The starting design is an antibody Fv directed at a DUF3599 family protein from Bacillota. All structures and outcomes here come from computation, and no affinity has been measured.

Target sequence: MSYENLLTHECDVYHLKSRPVEGGGFGVPTKDRQEEQHYDEDPDISEQNCYFTENTQTISQGEPNAIIIERQLVHFPISADIRINSKIVWEGIEYKSQKPRNIKNHHQEVILVRSESL

Starting design: VH: QVQLVQSGAEVKKPGASVKVSCKAFGYTWTPYIMHWVRQAPGQGLEWVGWIDSDTGGTNYAQKFQGRVTMTRDTSISTAYMELSRLRSDDTAVYYCARQPFFTPLRIIWGQGTMVTVSS VL: DIQMTQSPSSVSASVGDRVTIACRASESIGNGLNWYQQRPGKAPQLLIYAADLLQSGVPSRFSGSGSGTDFTLTINSLQPEDFATYYCQQDKGITDTFGGGTKLEIK

Numbering runs sequentially along each chain, without an antibody numbering scheme. VH supplies mostly nonpolar contacts: its F101 lies against target Y3 and H107, and its F102 against target Y3, L6, Y51 and H75. VL supplies charge, with D52, D91 and D96 forming salt bridges to target R71, R101 and K104, respectively. This is the first working design, the best so far, on which each mutant is built and against which it is judged.

## Mutant 1: VL 53 and 93

VL L53I/G93E is predicted to diminish binding. VL L53 rests on target Q57, L73 and I111, while VL G93 makes a backbone hydrogen bond with target K104. Isoleucine branches closer to the backbone than leucine, and glutamate lacks glycine's flexibility, so either could spoil the fit. The mutant cannot be placed reliably on the target, leaving the cause open.

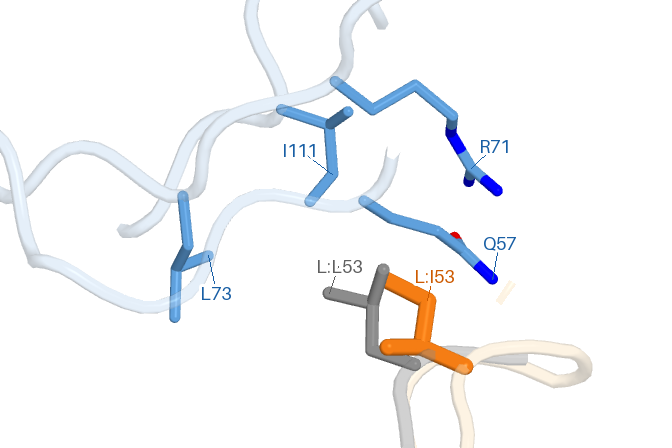
VL L53I near target Q57, R71, L73 and I111, with the old side chain gray, the new one orange and target residues blue. Only one of the repeated predictions is pictured each time, with dashes for its possible hydrogen bonds; the text counts only contacts that most of the models share.

## Mutant 2: VH 29 and 50

Predicted binding falls with VH W29L/W50K. VH W29 only grazes target L6, but VH W50 lies against target K104. Replacing that ring with lysine would put two positive charges together, a plausible penalty, although the mutant's position is too uncertain to confirm it.

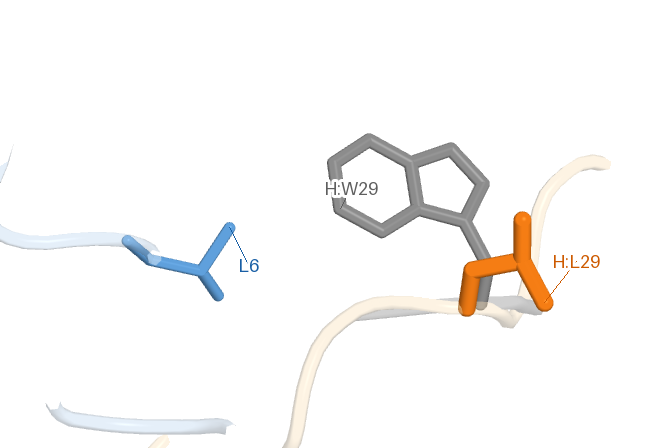
VH W29L near target L6, with the mutant laid onto the earlier design's pose.

## Mutant 3: VL 32 and 94

VL G32Y/I94D is predicted to boost binding greatly. VL G32 hardly reaches target R101, whereas the tyrosine lies against it and hydrogen-bonds to the backbone of target N102. VL I94 brushes target K104 and N105, and the aspartate keeps only the light contact with K104.

An aromatic ring is a good partner for arginine's flat, charged end, so the tyrosine looks like the main contributor, though the substitutions are not tested separately. Both enter the working design.

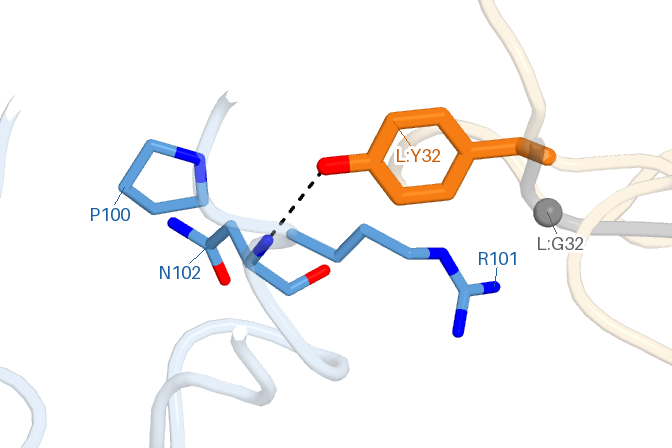
VL G32Y beside target P100, R101 and N102.

## Mutant 4: VL 49 and 53

With VL Y49S/L53S, predicted binding drops sharply. VL Y49 hydrogen-bonds to target N55, and VL L53 covers target Q57 and I111. Neither serine holds a lasting contact, and the salt bridge from VL D52 to target R71 also disappears. Serine seems too short to reach this surface, and new VH contacts elsewhere do not compensate.

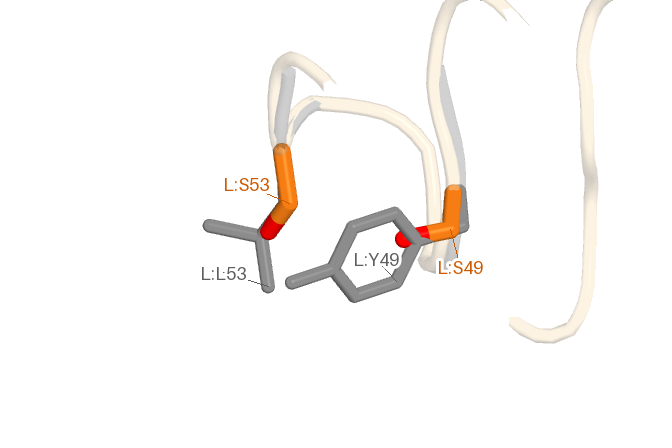
VL Y49S/L53S, with the old binder laid onto the new pose and no target residue close enough to draw.

## Mutant 5: VH 29 and 99

VH W29S/Q99M leaves predicted binding essentially unchanged. Serine loosens the tryptophan's contact with target M1. VH Q99 skims target I103, and methionine skims both that residue and target K104. These contacts appear peripheral, and neither substitution is kept.

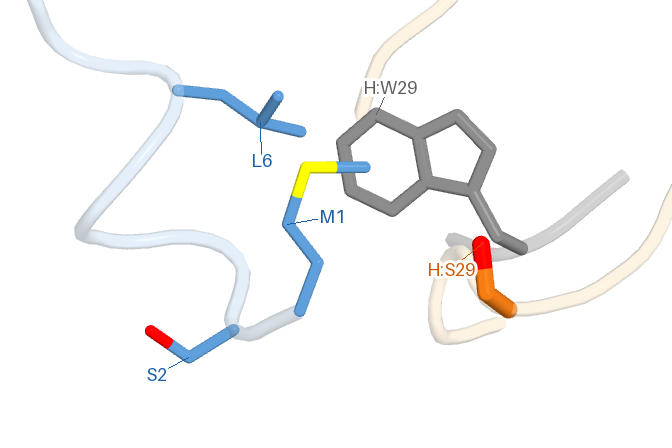
VH W29S near target M1, S2 and L6.

## Mutant 6: VL 52 and 54

VL D52T/L54M is expected to diminish binding. Threonine turns the salt bridge with target R71 into a hydrogen bond, while VL 54 goes from faint contact with target Q57 to a backbone hydrogen bond. The lost charge pairing probably outweighs that gain.

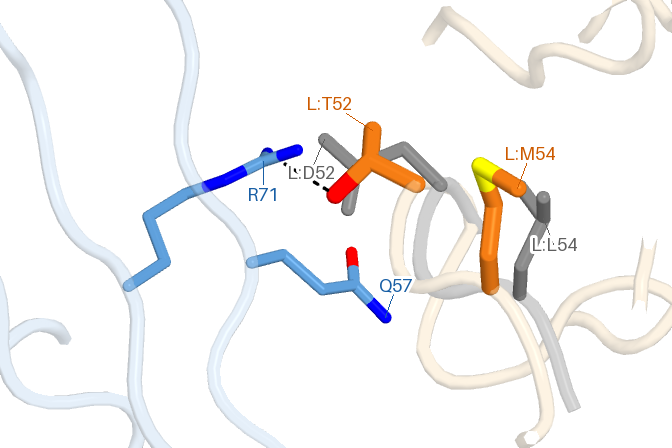
VL D52T/L54M with target Q57 and R71.

## Mutant 7: VH 29 and VL 32

Combining VH W29M with VL Y32W greatly diminishes predicted binding. The original residues contact target M1 and target R101 and N102, respectively, and no dependable placement emerges for the mutant. Since VH 29 tolerates serine in mutant 5, suspicion falls on VL W32, which is bulkier than tyrosine and lacks its hydroxyl.

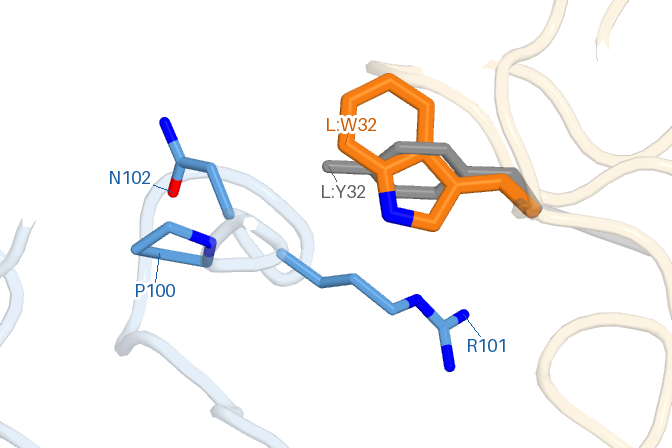
VL Y32W beside target P100, R101 and N102.

## Mutant 8: VL 32 and 96

VL Y32T/D96E brings a large loss in predicted binding. Threonine has no ring to lay against target R101 and is probably too short to reach target N102. Glutamate keeps the charge that VL D96 offers target K104 but carries it farther out. The modelled complex is too uncertain to show which change matters more.

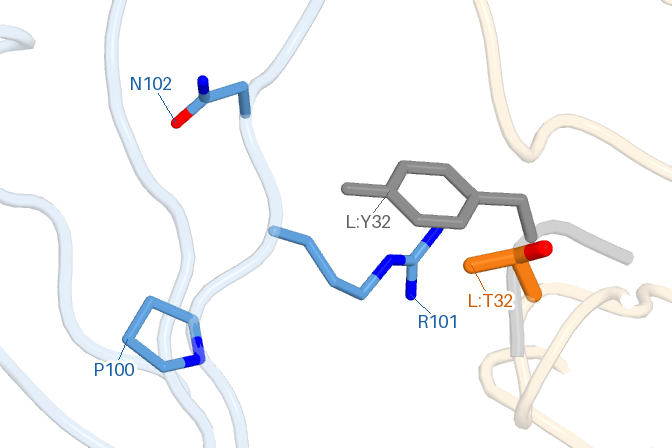
VL Y32T beside target P100, R101 and N102.

## Mutant 9: VL 32 and 96 revisited

VL Y32W/D96Q is predicted to diminish binding severely. Neutral glutamine cannot keep the salt bridge to target K104, and tryptophan may not reproduce tyrosine's fit at target R101 and N102. Again there is no trustworthy structure to inspect. Every replacement of VL Y32 fares badly, though always alongside another substitution.

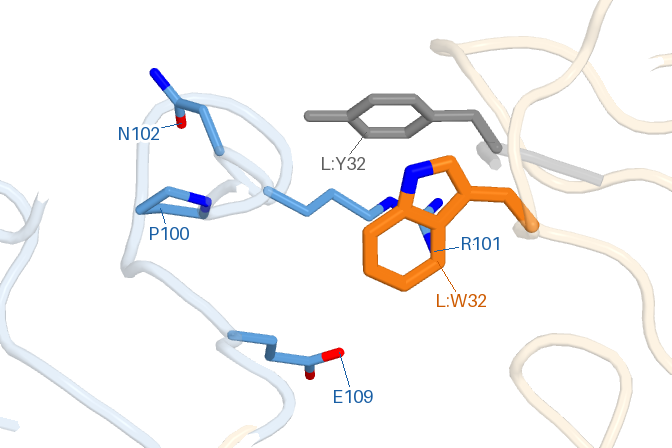
VL Y32W with target P100, R101, N102 and E109.

## Mutant 10: VH 35 and VL 50

Pairing VH H35Y with VL A50D weakens predicted binding substantially. Locally, both look attractive: VH 35 goes from no stable contact to resting on target K104, and VL 50 trades simple packing against target R101 for a salt bridge.

However, the binder shifts. VH F101 loses target H106 and H107, and VH F102 loses target Y3, while other contacts form with target L6 and H106. The larger side chains may make their new contacts at the expense of the aromatic anchors.

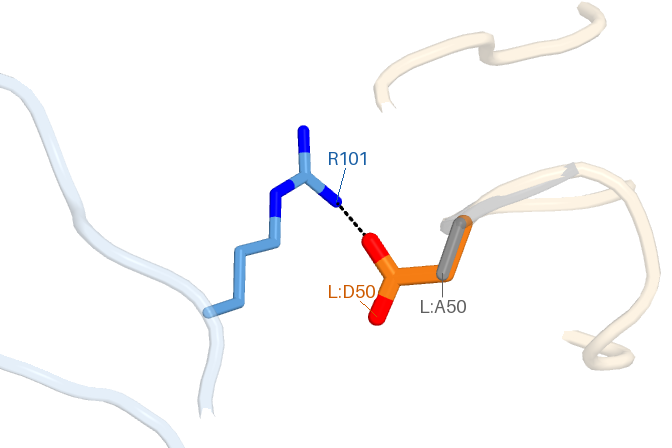
VL A50D and target R101, with the old binder laid onto the new pose.

## Mutant 11: VH 101 and VL 52

VH F101Q together with VL D52Y is predicted to diminish binding. VH F101 nestles among target Y3, I103, H106 and H107, whereas glutamine merely brushes target H75. VL Y52 leans on target R71 and hydrogen-bonds to target Q98, but gives up the salt bridge. Even with added backbone hydrogen bonds to target K104, the new contacts apparently cannot replace the lost packing and charge.

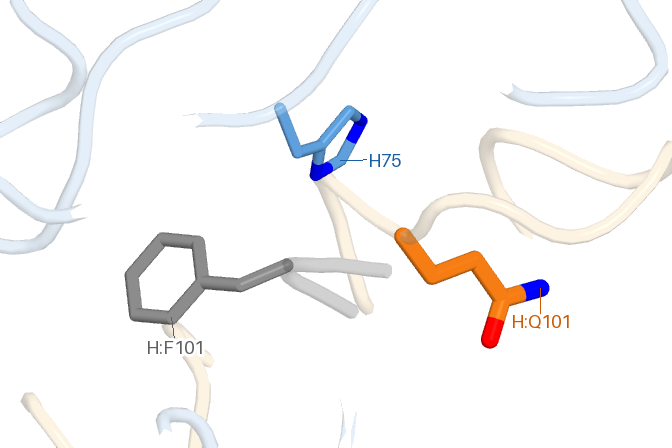
VH F101Q near target H75, with the old binder laid onto the new pose.

## Mutant 12: VL 31 and 50

For VL N31D/A50Q, the prediction is much weaker binding. VL N31 lies against target R101 and hydrogen-bonds to it, but aspartate makes only slight contact despite its complementary charge. VL Q50 still touches that arginine, as alanine does. Meanwhile, VL contacts with target N55, R71 and I111 are lost, suggesting that the longer side chain may unsettle its neighbors.

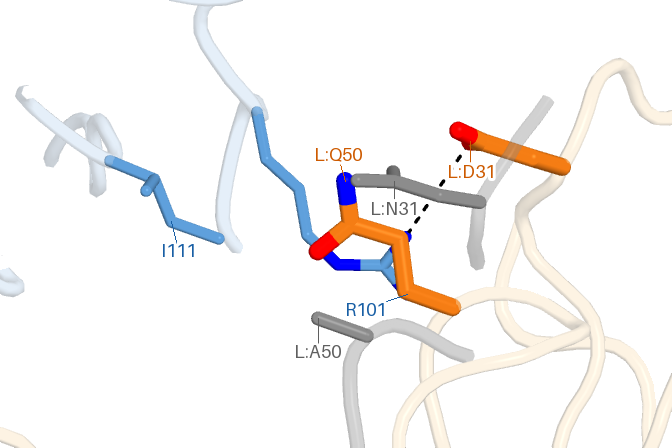
VL N31D/A50Q with target R101 and I111.

## Mutant 13: VL 30 and 49

VL G30D/Y49W is predicted to boost binding. Where VL G30 has no persistent contact, aspartate forms a salt bridge with target K99. Tryptophan exchanges the tyrosine's hydrogen bond to target N55 for nonpolar contact with target L73, and VL L53 now reaches target R71. The added charge pair and the broad ring on a leucine could both help. Both substitutions join the working design.

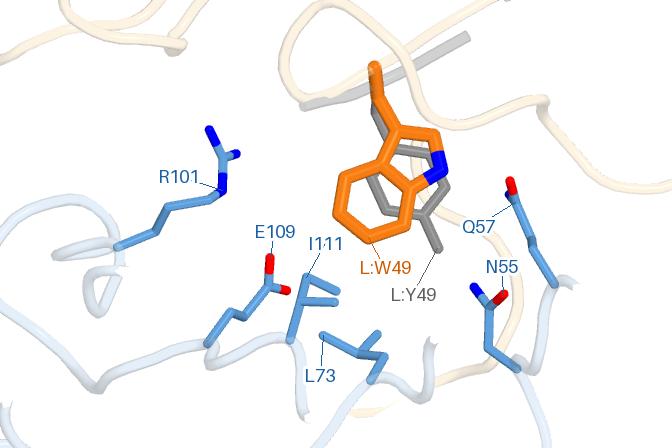
VL Y49W among target N55, Q57, L73, R101, E109 and I111.

## Mutant 14: VH 106 and VL 30

VH R106G plus VL D30T sharply diminishes predicted binding. VH R106 forms a salt bridge with target E109, although it also sits near the positive target R101. Glycine removes both interactions. VL T30 retains only a glancing contact with target K99, so another salt bridge goes too. Those losses seem to outweigh any relief from repulsion.

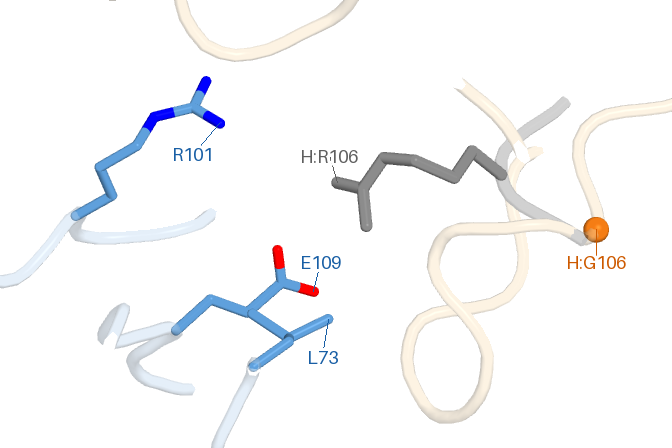
VH R106G near target L73, R101 and E109.

## Mutant 15: VH 106 and VL 50

With VH R106H and VL A50S, computed binding is far weaker. The shorter, mostly neutral histidine loses the salt bridge to target E109, while serine preserves alanine's contact with target R101. VH F102 also trades target H75 for L7, and VL L53 leaves target R71. Taken with mutant 14, this suggests that VH R106 matters, though neither mutant isolates it.

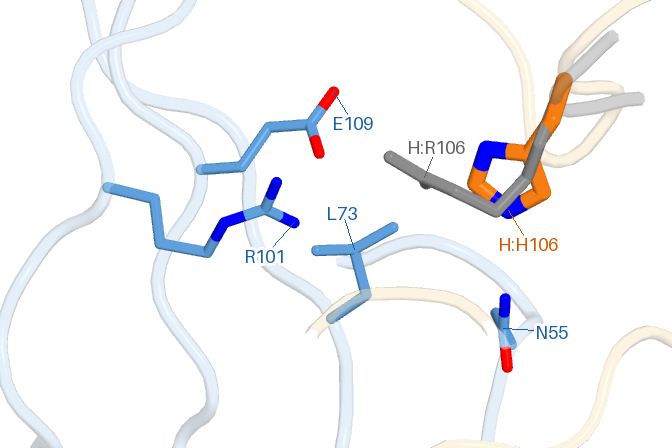
VH R106H near target N55, L73, R101 and E109.

## The resulting design

The best design overall is mutant 13, which carries VL G30D/G32Y/Y49W/I94D and the original VH. Its interface is modelled with confidence, and it is predicted to bind far better than the start.

Final sequence: VH: QVQLVQSGAEVKKPGASVKVSCKAFGYTWTPYIMHWVRQAPGQGLEWVGWIDSDTGGTNYAQKFQGRVTMTRDTSISTAYMELSRLRSDDTAVYYCARQPFFTPLRIIWGQGTMVTVSS VL: DIQMTQSPSSVSASVGDRVTIACRASESIDNYLNWYQQRPGKAPQLLIWAADLLQSGVPSRFSGSGSGTDFTLTINSLQPEDFATYYCQQDKGDTDTFGGGTKLEIK

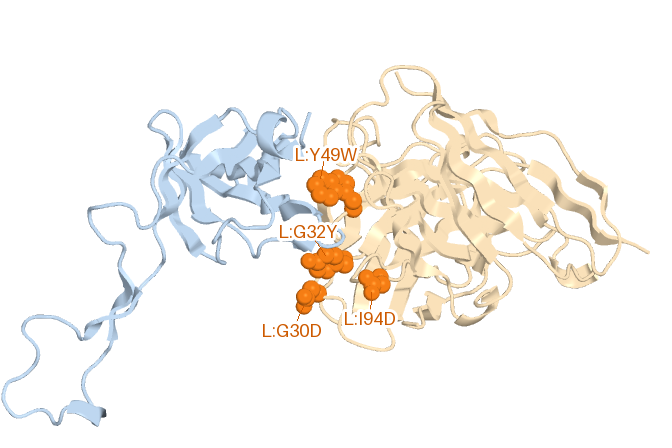
The whole final complex, with the target pale blue, the binder pale orange and side chains that differ from the start as orange spheres.

## What this target wants

The predictions favor well-placed opposite charges: aspartates at VL 30, 52 and 96 for target K99, R71 and K104, and arginine at VH 106 for target E109. They also favor aromatic and nonpolar coverage. That means phenylalanines at VH 101 and 102 around target Y3, tyrosine at VL 32 for target R101 and N102, tryptophan at VL 49 on target L73, and leucine at VL 53 by target I111. VH 29 appears more forgiving.

Because the substitutions come in pairs, each preference is an inference. On that basis, the predictions argue against shrinking the nonpolar anchors, neutralizing salt bridges or placing a lysine opposite target K104. Around target R101, they favor keeping the neutral VL N31 and the small VL A50, since mutants that put an acid at either position fare much worse despite the matching charge.